User: A lone aspartate sits among the mostly nonpolar residues of a largely helical site on a HEAT repeat protein from Micromonospora. A 73-residue minibinder is designed against it.

The target is: MMWTACLVMAKHGGDSDLPALLAGWDWLDRRTEDRCGYDDLAEGIARIGGPAAQTAVPRLRRAWFSPHTFERAAYLRAVTALDPGNTDSLLTEGLWDCESDVRQFAAEHVPLDDSTRKQLSYLRDDPMETPEVRATAAARLS

The starting binder is: MEEIREPSAEELRKMSLEELIAAGDEAYHYAREAIIQGINVDEYFLRLYSVVGELGIDKEEFEDKLFEKVDER

Here is the predicted structure of the unmutated complex.
């Protein structure tokens, strides 16, 4: 069973709860099994924001390469909210991610230059891509 | 840090909504410190939510009122 108290704090908490949320993250890092809940913690920490929440950015970047990669969109969203000036490489990588939620978020937020416009054109025009990602890419290029 | 008294499920079932909210508020403030110290508080939270469900109390209504009270501190 996942940390019920931490989940409630991630969903509803404020600045006073950031030390507990960060401790919960570090506790998950020390487990040998059942490392579920990083995505909930990431969303809560990013929602609260502020200088204390920004200390989570290195943790979120490490989670991007985690064995539990099914929640990669949560980590990308959180880093983008907490450290917006330093996410261009993650967003560019996200355009090619295996998860459509990641590709959609990256397509929406990646900085536009000649290279990323070309990548977005490939996504827009790919008949095997999801309708949502295609629509997001098309909107960015219009 | 001081221990919190955790009512049994039977004791919780006898509580009004307002009493359950007060119990949840007390548990939340305890959990804030307990988690930092590595103390597991999940069993009590699971018990509280289980009883809320058994009594037919809407979970979202319970949480809304709970966090109104938590935020008053």
């Amino acid at each position: 069973m996942m940390w019920t108290a931490c989940l409630v704090m991630a969903k509803h908490g404020g600045d006073s709860d950031l030390p507990a949320l960060l401790a919960g993250w570090d506790w998950l890092d020390r487990r040998t099994e059942d490392r579920c809940g990083y995505d909930d913690l990431a969303e809560g920490i990013a929602r609260i924001g502020g200088p204390a929440a920004q200390t989570a950015v290195p943790r979120l970047r490490r989670a991007w390469f985690s064995p539990h990669t099914f929640e990669r969109a949560a980590y990308l969203r959180a880093v983008t909210a907490l450290d917006p000036g330093n996410t261009d490489s993650l967003l560019t990588e996200g355009l090619w991610d295996c998860e459509s939620d990641v590709r959609q978020f990256a397509a929406e937020h990646v900085p536009l230059d000649d290279s990323t416009r070309k990548q977005l054109s490939y996504l827009r025009d790919d008949p095997m891509e999801t309708p949502e990602v295609r629509a997001t890419a098309a909107a960015r290029l219009s | 840090m001081e221990e919190i008294r955790e009512p049994s499920a039977e004791e919780l079932r006898k509580m009004s909504l307002e009493e359950l909210i007060a119990a949840g508020d007390e548990a939340y403030h305890y959990a804030r410190e307990a988690i930092i110290q590595g103390i597991n508080v999940d069993e009590y939270f699971l018990r509280l939510y289980s009883v809320v469900g058994e009594l037919g109390i809407d979970k979202e209504e319970f949480e809304d009122k709970l966090f109104e009270k938590v935020d008053e501190r």

How should I read the mutants?

Model: Each is compared with the running best, initially the starting binder. Mutated residues are the binder's, and the partners they touch are the target's. All structures and binding changes are computed predictions, unconfirmed by measurement.

User: Phe67, in binder helix 4, rests against Val8 and His12. Is predicted binding up, down or flat after Phe67Gly?

Model: Down. Glycine only grazes His12, and binder Glu63 loses its hold on that histidine too. Removing the ring probably leaves this patch uncovered.

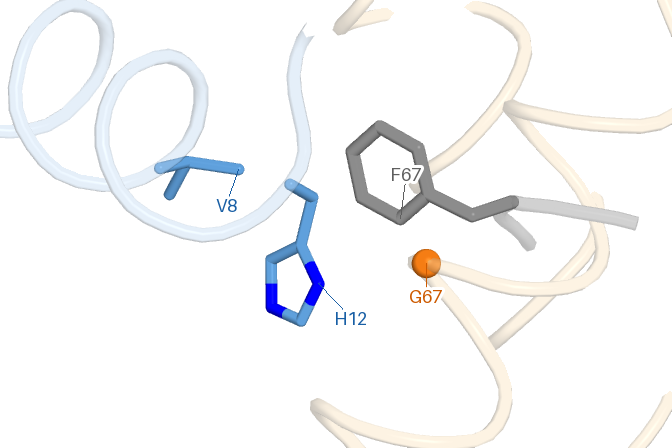
Phe67Gly beside Val8 and His12, with the old side chain gray, the new one orange and target residues blue. Only one of the repeated predictions is pictured each time, with dashes for its possible hydrogen bonds; a bond that most other predictions lack is treated as absent in the text.

User: Ile36, in helix 2, touches Pro19 and Ala20. Could Ile36Val strengthen binding?

Model: No, predicted binding stays about level. Valine reaches both partners, so the extra carbon seems dispensable. Binder Glu60 gains a salt bridge to Lys11, but the running best stands.

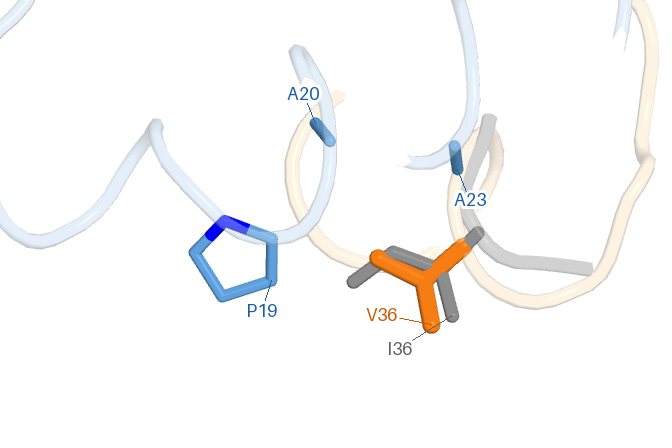
Ile36Val near Pro19, Ala20 and Ala23.

User: Tyr28 contacts Val8 and Met9 and hydrogen-bonds to Asp17, which Arg32 salt-bridges. Glu63 pairs with Lys11 and hydrogen-bonds to His12. Is Tyr28Phe+Arg32Phe+Glu63Arg favourable or unfavourable?

Model: Strongly unfavourable in the prediction, with no reliable binding arrangement. Asp17 is denied its polar partners and a positive charge could face Lys11, though these effects cannot be separated.

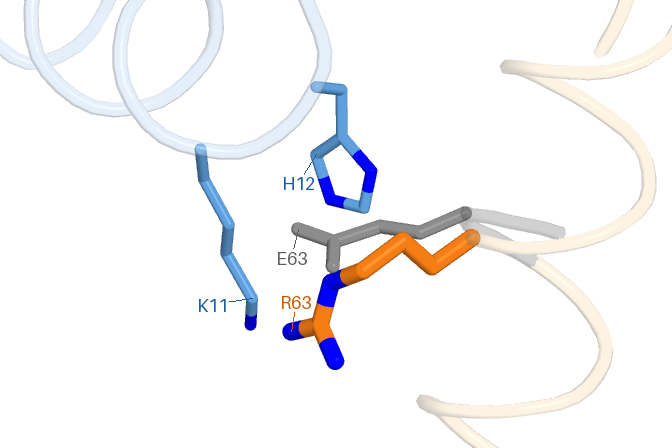
Glu63Arg near Lys11 and His12, overlaid on the earlier pose.

User: Ile35, in helix 2, nestles among Ala5, Cys6, Met9 and Ala20. Is Ile35Tyr beneficial, detrimental or neutral?

Model: Detrimental, as modelled. Tyrosine reaches Trp3 and hydrogen-bonds to the Ala5 backbone, and Glu60 pairs with Lys11, but the Ala20 contact goes. This nonpolar hollow may suit a compact side chain better.

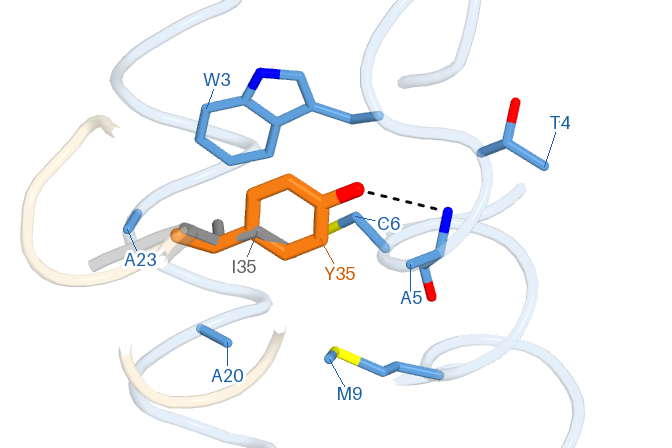
Ile35Tyr among Trp3, Ala5, Cys6, Met9 and Ala20.

User: In helix 3, Asp42 touches Trp3 and hydrogen-bonds to the backbone of Thr4 and Ala5, while Leu46 touches Thr4. Changing Ile35 as well, is Ile35Lys+Asp42Asn+Leu46Met harmful or helpful?

Model: It is predicted to be very harmful, and the binder finds no convincing placement. Burying lysine could be costly, as could removing the negative charge near the start of a target helix. Neither is tested alone.

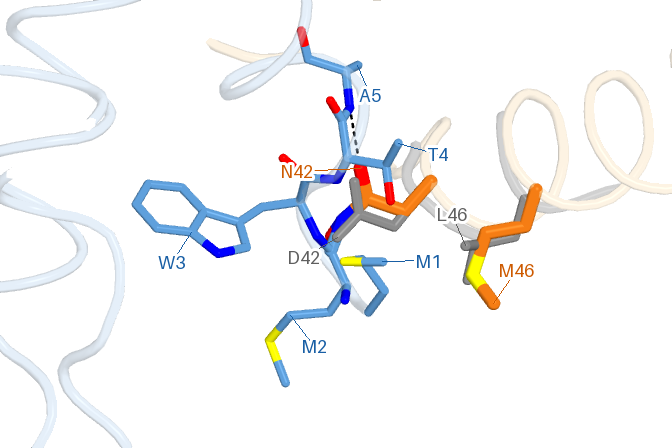
Asp42Asn and Leu46Met near Met2, Trp3, Thr4 and Ala5.

User: Arg32 forms a salt bridge with Asp17. How does Arg32Ala affect the favourability of binding?

Model: The computed favourability goes down. Alanine only brushes Met9, Asp17 and Ala20, so the lost charge pair is the likely cause.

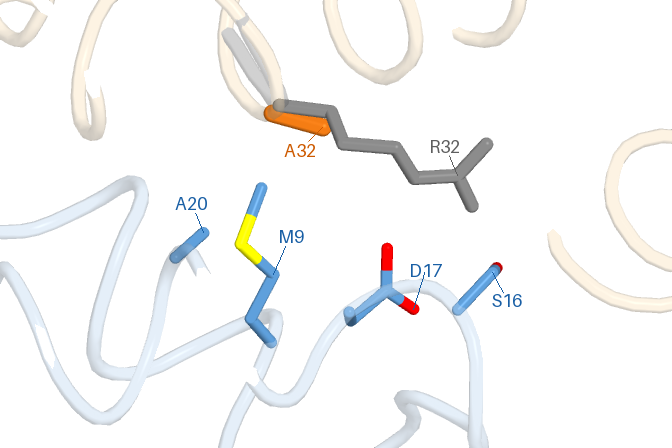
Arg32Ala near Met9, Ser16, Asp17 and Ala20.

User: Tyr28 and Arg32 hold Asp17, and Ile35 sits by Met9. Up, down or flat after Tyr28Phe+Arg32Tyr+Ile35Leu?

Model: Far down in the prediction, without a trustworthy pose. Disrupting the bonds to Asp17 is a plausible cause, while leucine's own effect is unknown.

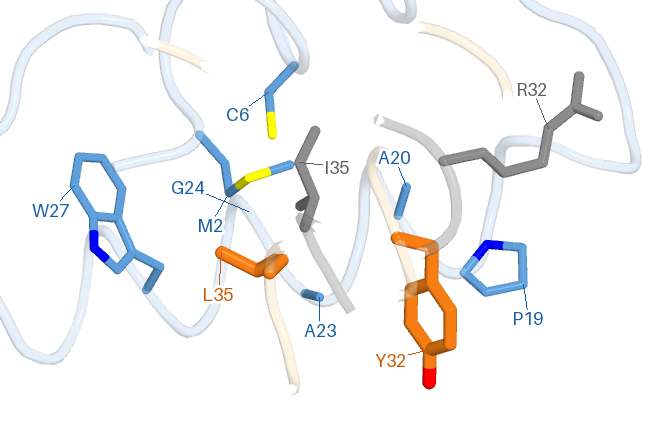
Ile35Leu and Arg32Tyr with Cys6, Pro19, Ala20 and Trp27.

User: Glu6, in a loop, and Lys65, in helix 4, make no lasting target contact, while Phe67 covers Val8 and His12. Could Glu6Phe+Lys65Arg+Phe67Met boost binding?

Model: Yes, a gain is predicted, and this becomes the running best. Met67 keeps His12 but leaves Val8, and Phe6 and Arg65 still have no steady partner. Glu60 bridges to Lys11, and Ile36 loses Ala20. That bridge also appears in mutants that do not improve, so the contacts leave the gain unexplained, and no single mutation earns the credit.

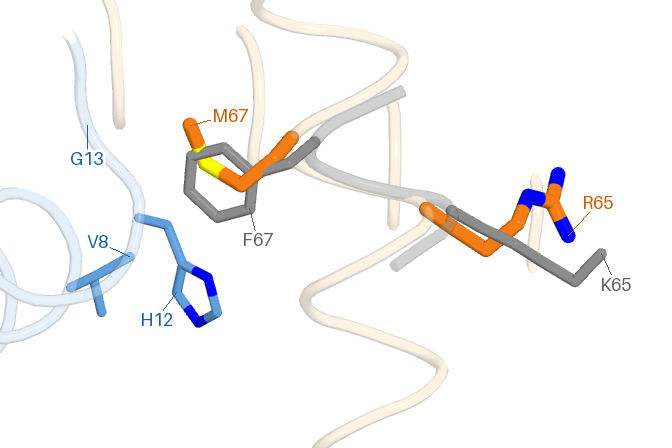
Phe67Met and Lys65Arg, with Val8, His12 and Gly13.

User: Arg32 still pairs with Asp17. Is Arg32Ala favourable or unfavourable in this background?

Model: Strongly unfavourable by prediction, and now no dependable pose emerges. The salt bridge appears to help anchor the binder.

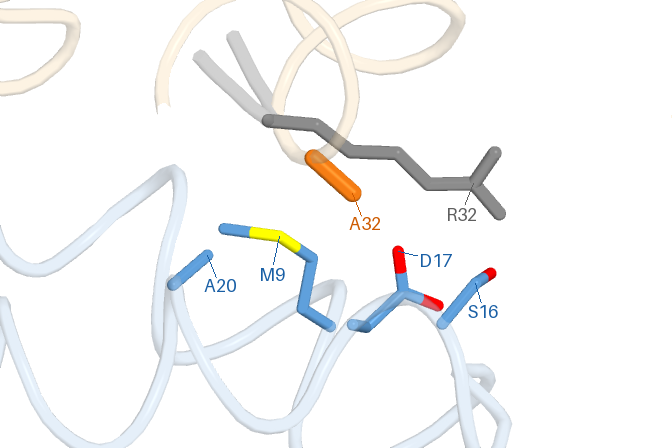
Arg32Ala beside Met9, Ser16, Asp17 and Ala20.

User: Tyr28 here lies against Met9 and Asp17, hydrogen-bonding to the latter. Which label fits Tyr28Phe: beneficial, detrimental or neutral?

Model: Severely detrimental, as computed. Phenylalanine touches Val8, Met9 and Asp17 but cannot make the hydrogen bond. Only the hydroxyl differs, suggesting that Asp17 needs a donor when a ring shields it from water.

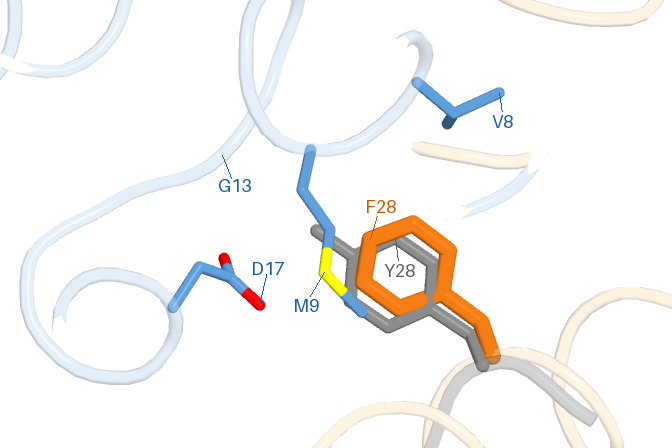
Tyr28Phe among Val8, Met9, Gly13 and Asp17.

User: Asp42 now touches Met2, Trp3 and Thr4, hydrogen-bonding to the backbone of the last two. Is Asp42Glu harmful or helpful?

Model: Helpful in the prediction, so it joins the running best. Glutamate keeps those backbone bonds, adds a hydrogen bond to the Thr4 side chain, and lies along Met1, Met2 and Thr4. Its extra length probably positions the carboxylate better at the start of the target helix, where backbone NH groups lack partners.

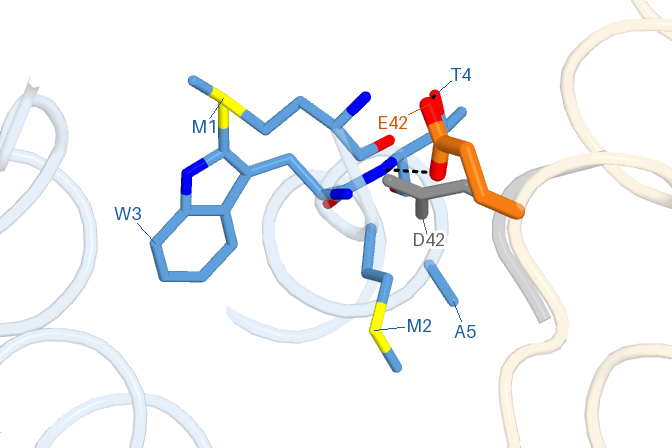
Asp42Glu beside Met1, Met2, Trp3, Thr4 and Ala5.

User: Tyr28 bonds to Asp17, Ile36 touches Pro19, and Phe45 covers Thr4 and Ala5. What does Tyr28Phe+Ile36Met+Phe45Thr do to the favourability of binding?

Model: It falls steeply in the model. Phe28 leaves Asp17 for Ala5, Val8 and Met9, Thr45 keeps only Ala5, and Ile35 loses Met9. Met36 adds Ala20 and Met67 adds Val8, apparently without compensating. The missing hydroxyl could suffice, given its earlier effect alone.

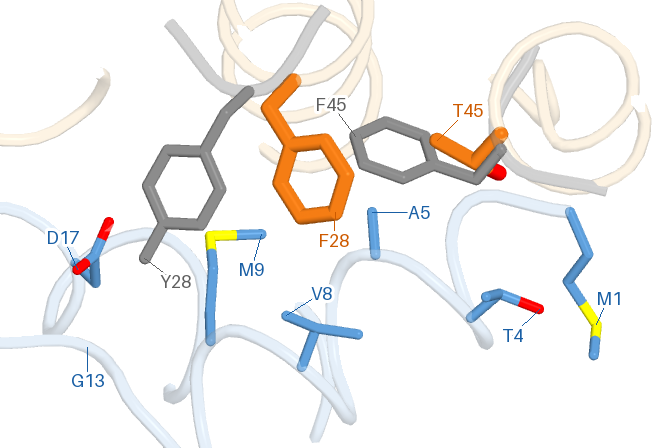
Tyr28Phe and Phe45Thr near Thr4, Ala5, Val8, Met9 and Asp17.

User: Arg32 remains salt-bridged to Asp17. Up, down or flat after Arg32Glu?

Model: Predicted binding is sharply down, with no credible docking arrangement. Reversing the charge presumably turns attraction to Asp17 into repulsion.

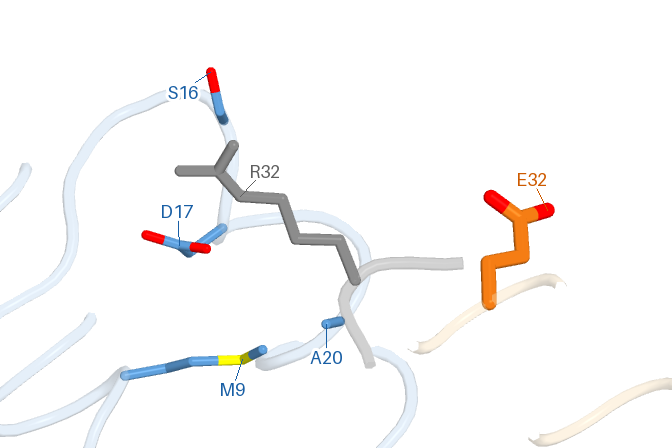
Arg32Glu near Ser16 and Asp17, overlaid on the earlier pose.

User: Ile36 touches Pro19, Met67 touches His12, and Lys69 has no steady partner. Could Ile36Arg+Met67Phe+Lys69Arg boost binding?

Model: No, a large drop is predicted. Arg36 meets Pro19 and Ala20, Phe67 covers Val8 and His12, and Arg69 stays unengaged. Arg32 gains a hydrogen bond to Ser16, while Tyr28 loses Val8. A charge on the nonpolar Pro19 patch may be costly, but the contacts do not settle the cause.

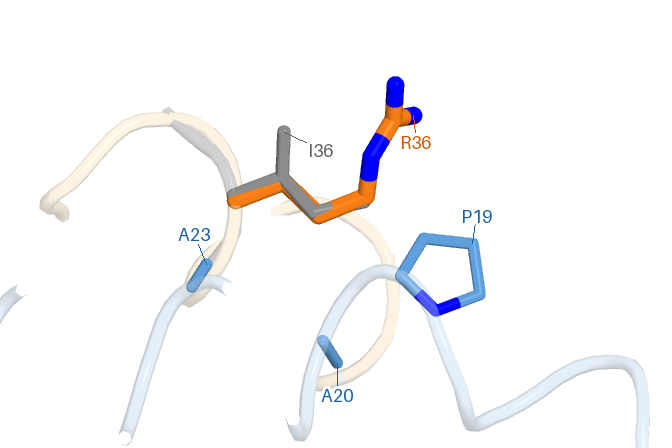
Ile36Arg near Pro19, Ala20 and Ala23.

User: Arg32 pairs with Asp17, Leu46 skims Thr4, and Glu60 pairs with Lys11. Is Arg32Glu+Leu46Tyr+Glu60Asp favourable or unfavourable?

Model: Highly unfavourable, as modelled, and the binder sits differently. Glu32 lands by His12, Tyr46 meets Met2, and Asp60 has no lasting contact. Repulsion from Asp17 may drive the shift, although the other mutations could contribute.

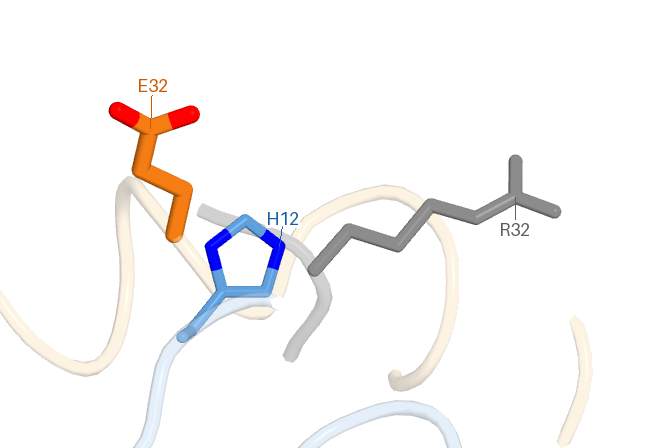
Arg32Glu near His12, with the old binder overlaid on the new pose.

User: Tyr28 and Arg32 bond to Asp17, and Glu63 to Lys11 and His12. Is Tyr28Trp+Arg32Tyr+Glu63Phe beneficial, detrimental or neutral?

Model: Heavily detrimental in the prediction, leaving the binder's placement uncertain. Bulky rings probably cannot replace these polar pairings, though the blame cannot be divided.

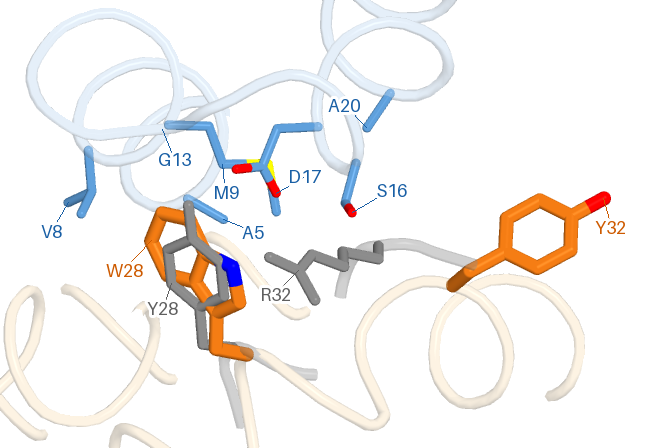
Tyr28Trp and Arg32Tyr near Val8, Met9 and Asp17, overlaid on the earlier pose.

User: Which design is best overall?

Model: The one carrying Glu6Phe+Asp42Glu+Lys65Arg+Phe67Met, which has a confidently modelled interface and is predicted to bind far better than the start.

Its sequence is: MEEIRFPSAEELRKMSLEELIAAGDEAYHYAREAIIQGINVEEYFLRLYSVVGELGIDKEEFEDRLMEKVDER

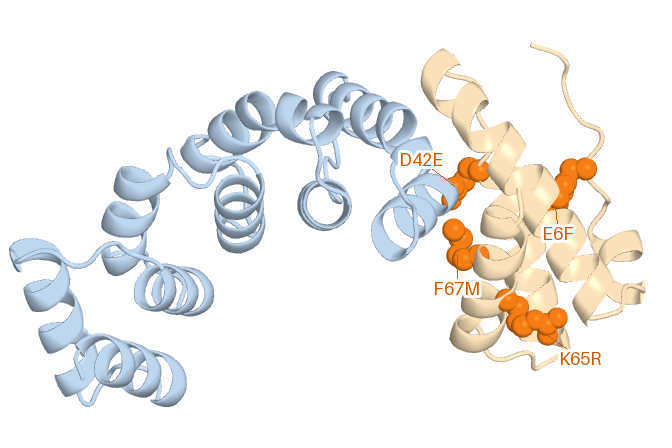
The final complex, with the target pale blue, the binder pale orange and side chains that differ from the start as orange spheres.

User: What does this target want from a binder?

Model: The predictions favor satisfying target Asp17 with both the hydroxyl of binder Tyr28 and the positive charge of Arg32. At binder position 42, they favor glutamate over aspartate for capping the target helix at Trp3 and Thr4.

The nonpolar surface appears to suit compact Ile35 against Cys6, Met9 and Ala20, isoleucine or valine at 36 against Pro19, and a substantial side chain such as Met67 against His12. The best design also has Phe45 over Thr4 and Ala5, Tyr49 by Thr4, Glu60 and Glu63 at Lys11, and Glu63 bonded to His12, though none of these binder positions is tested alone.

The predictions argue against removing the hydroxyl at 28, removing or reversing the charge at 32, tyrosine at 35 and glycine at 67. Less certainly, they disfavor positive charges at 35 and 36.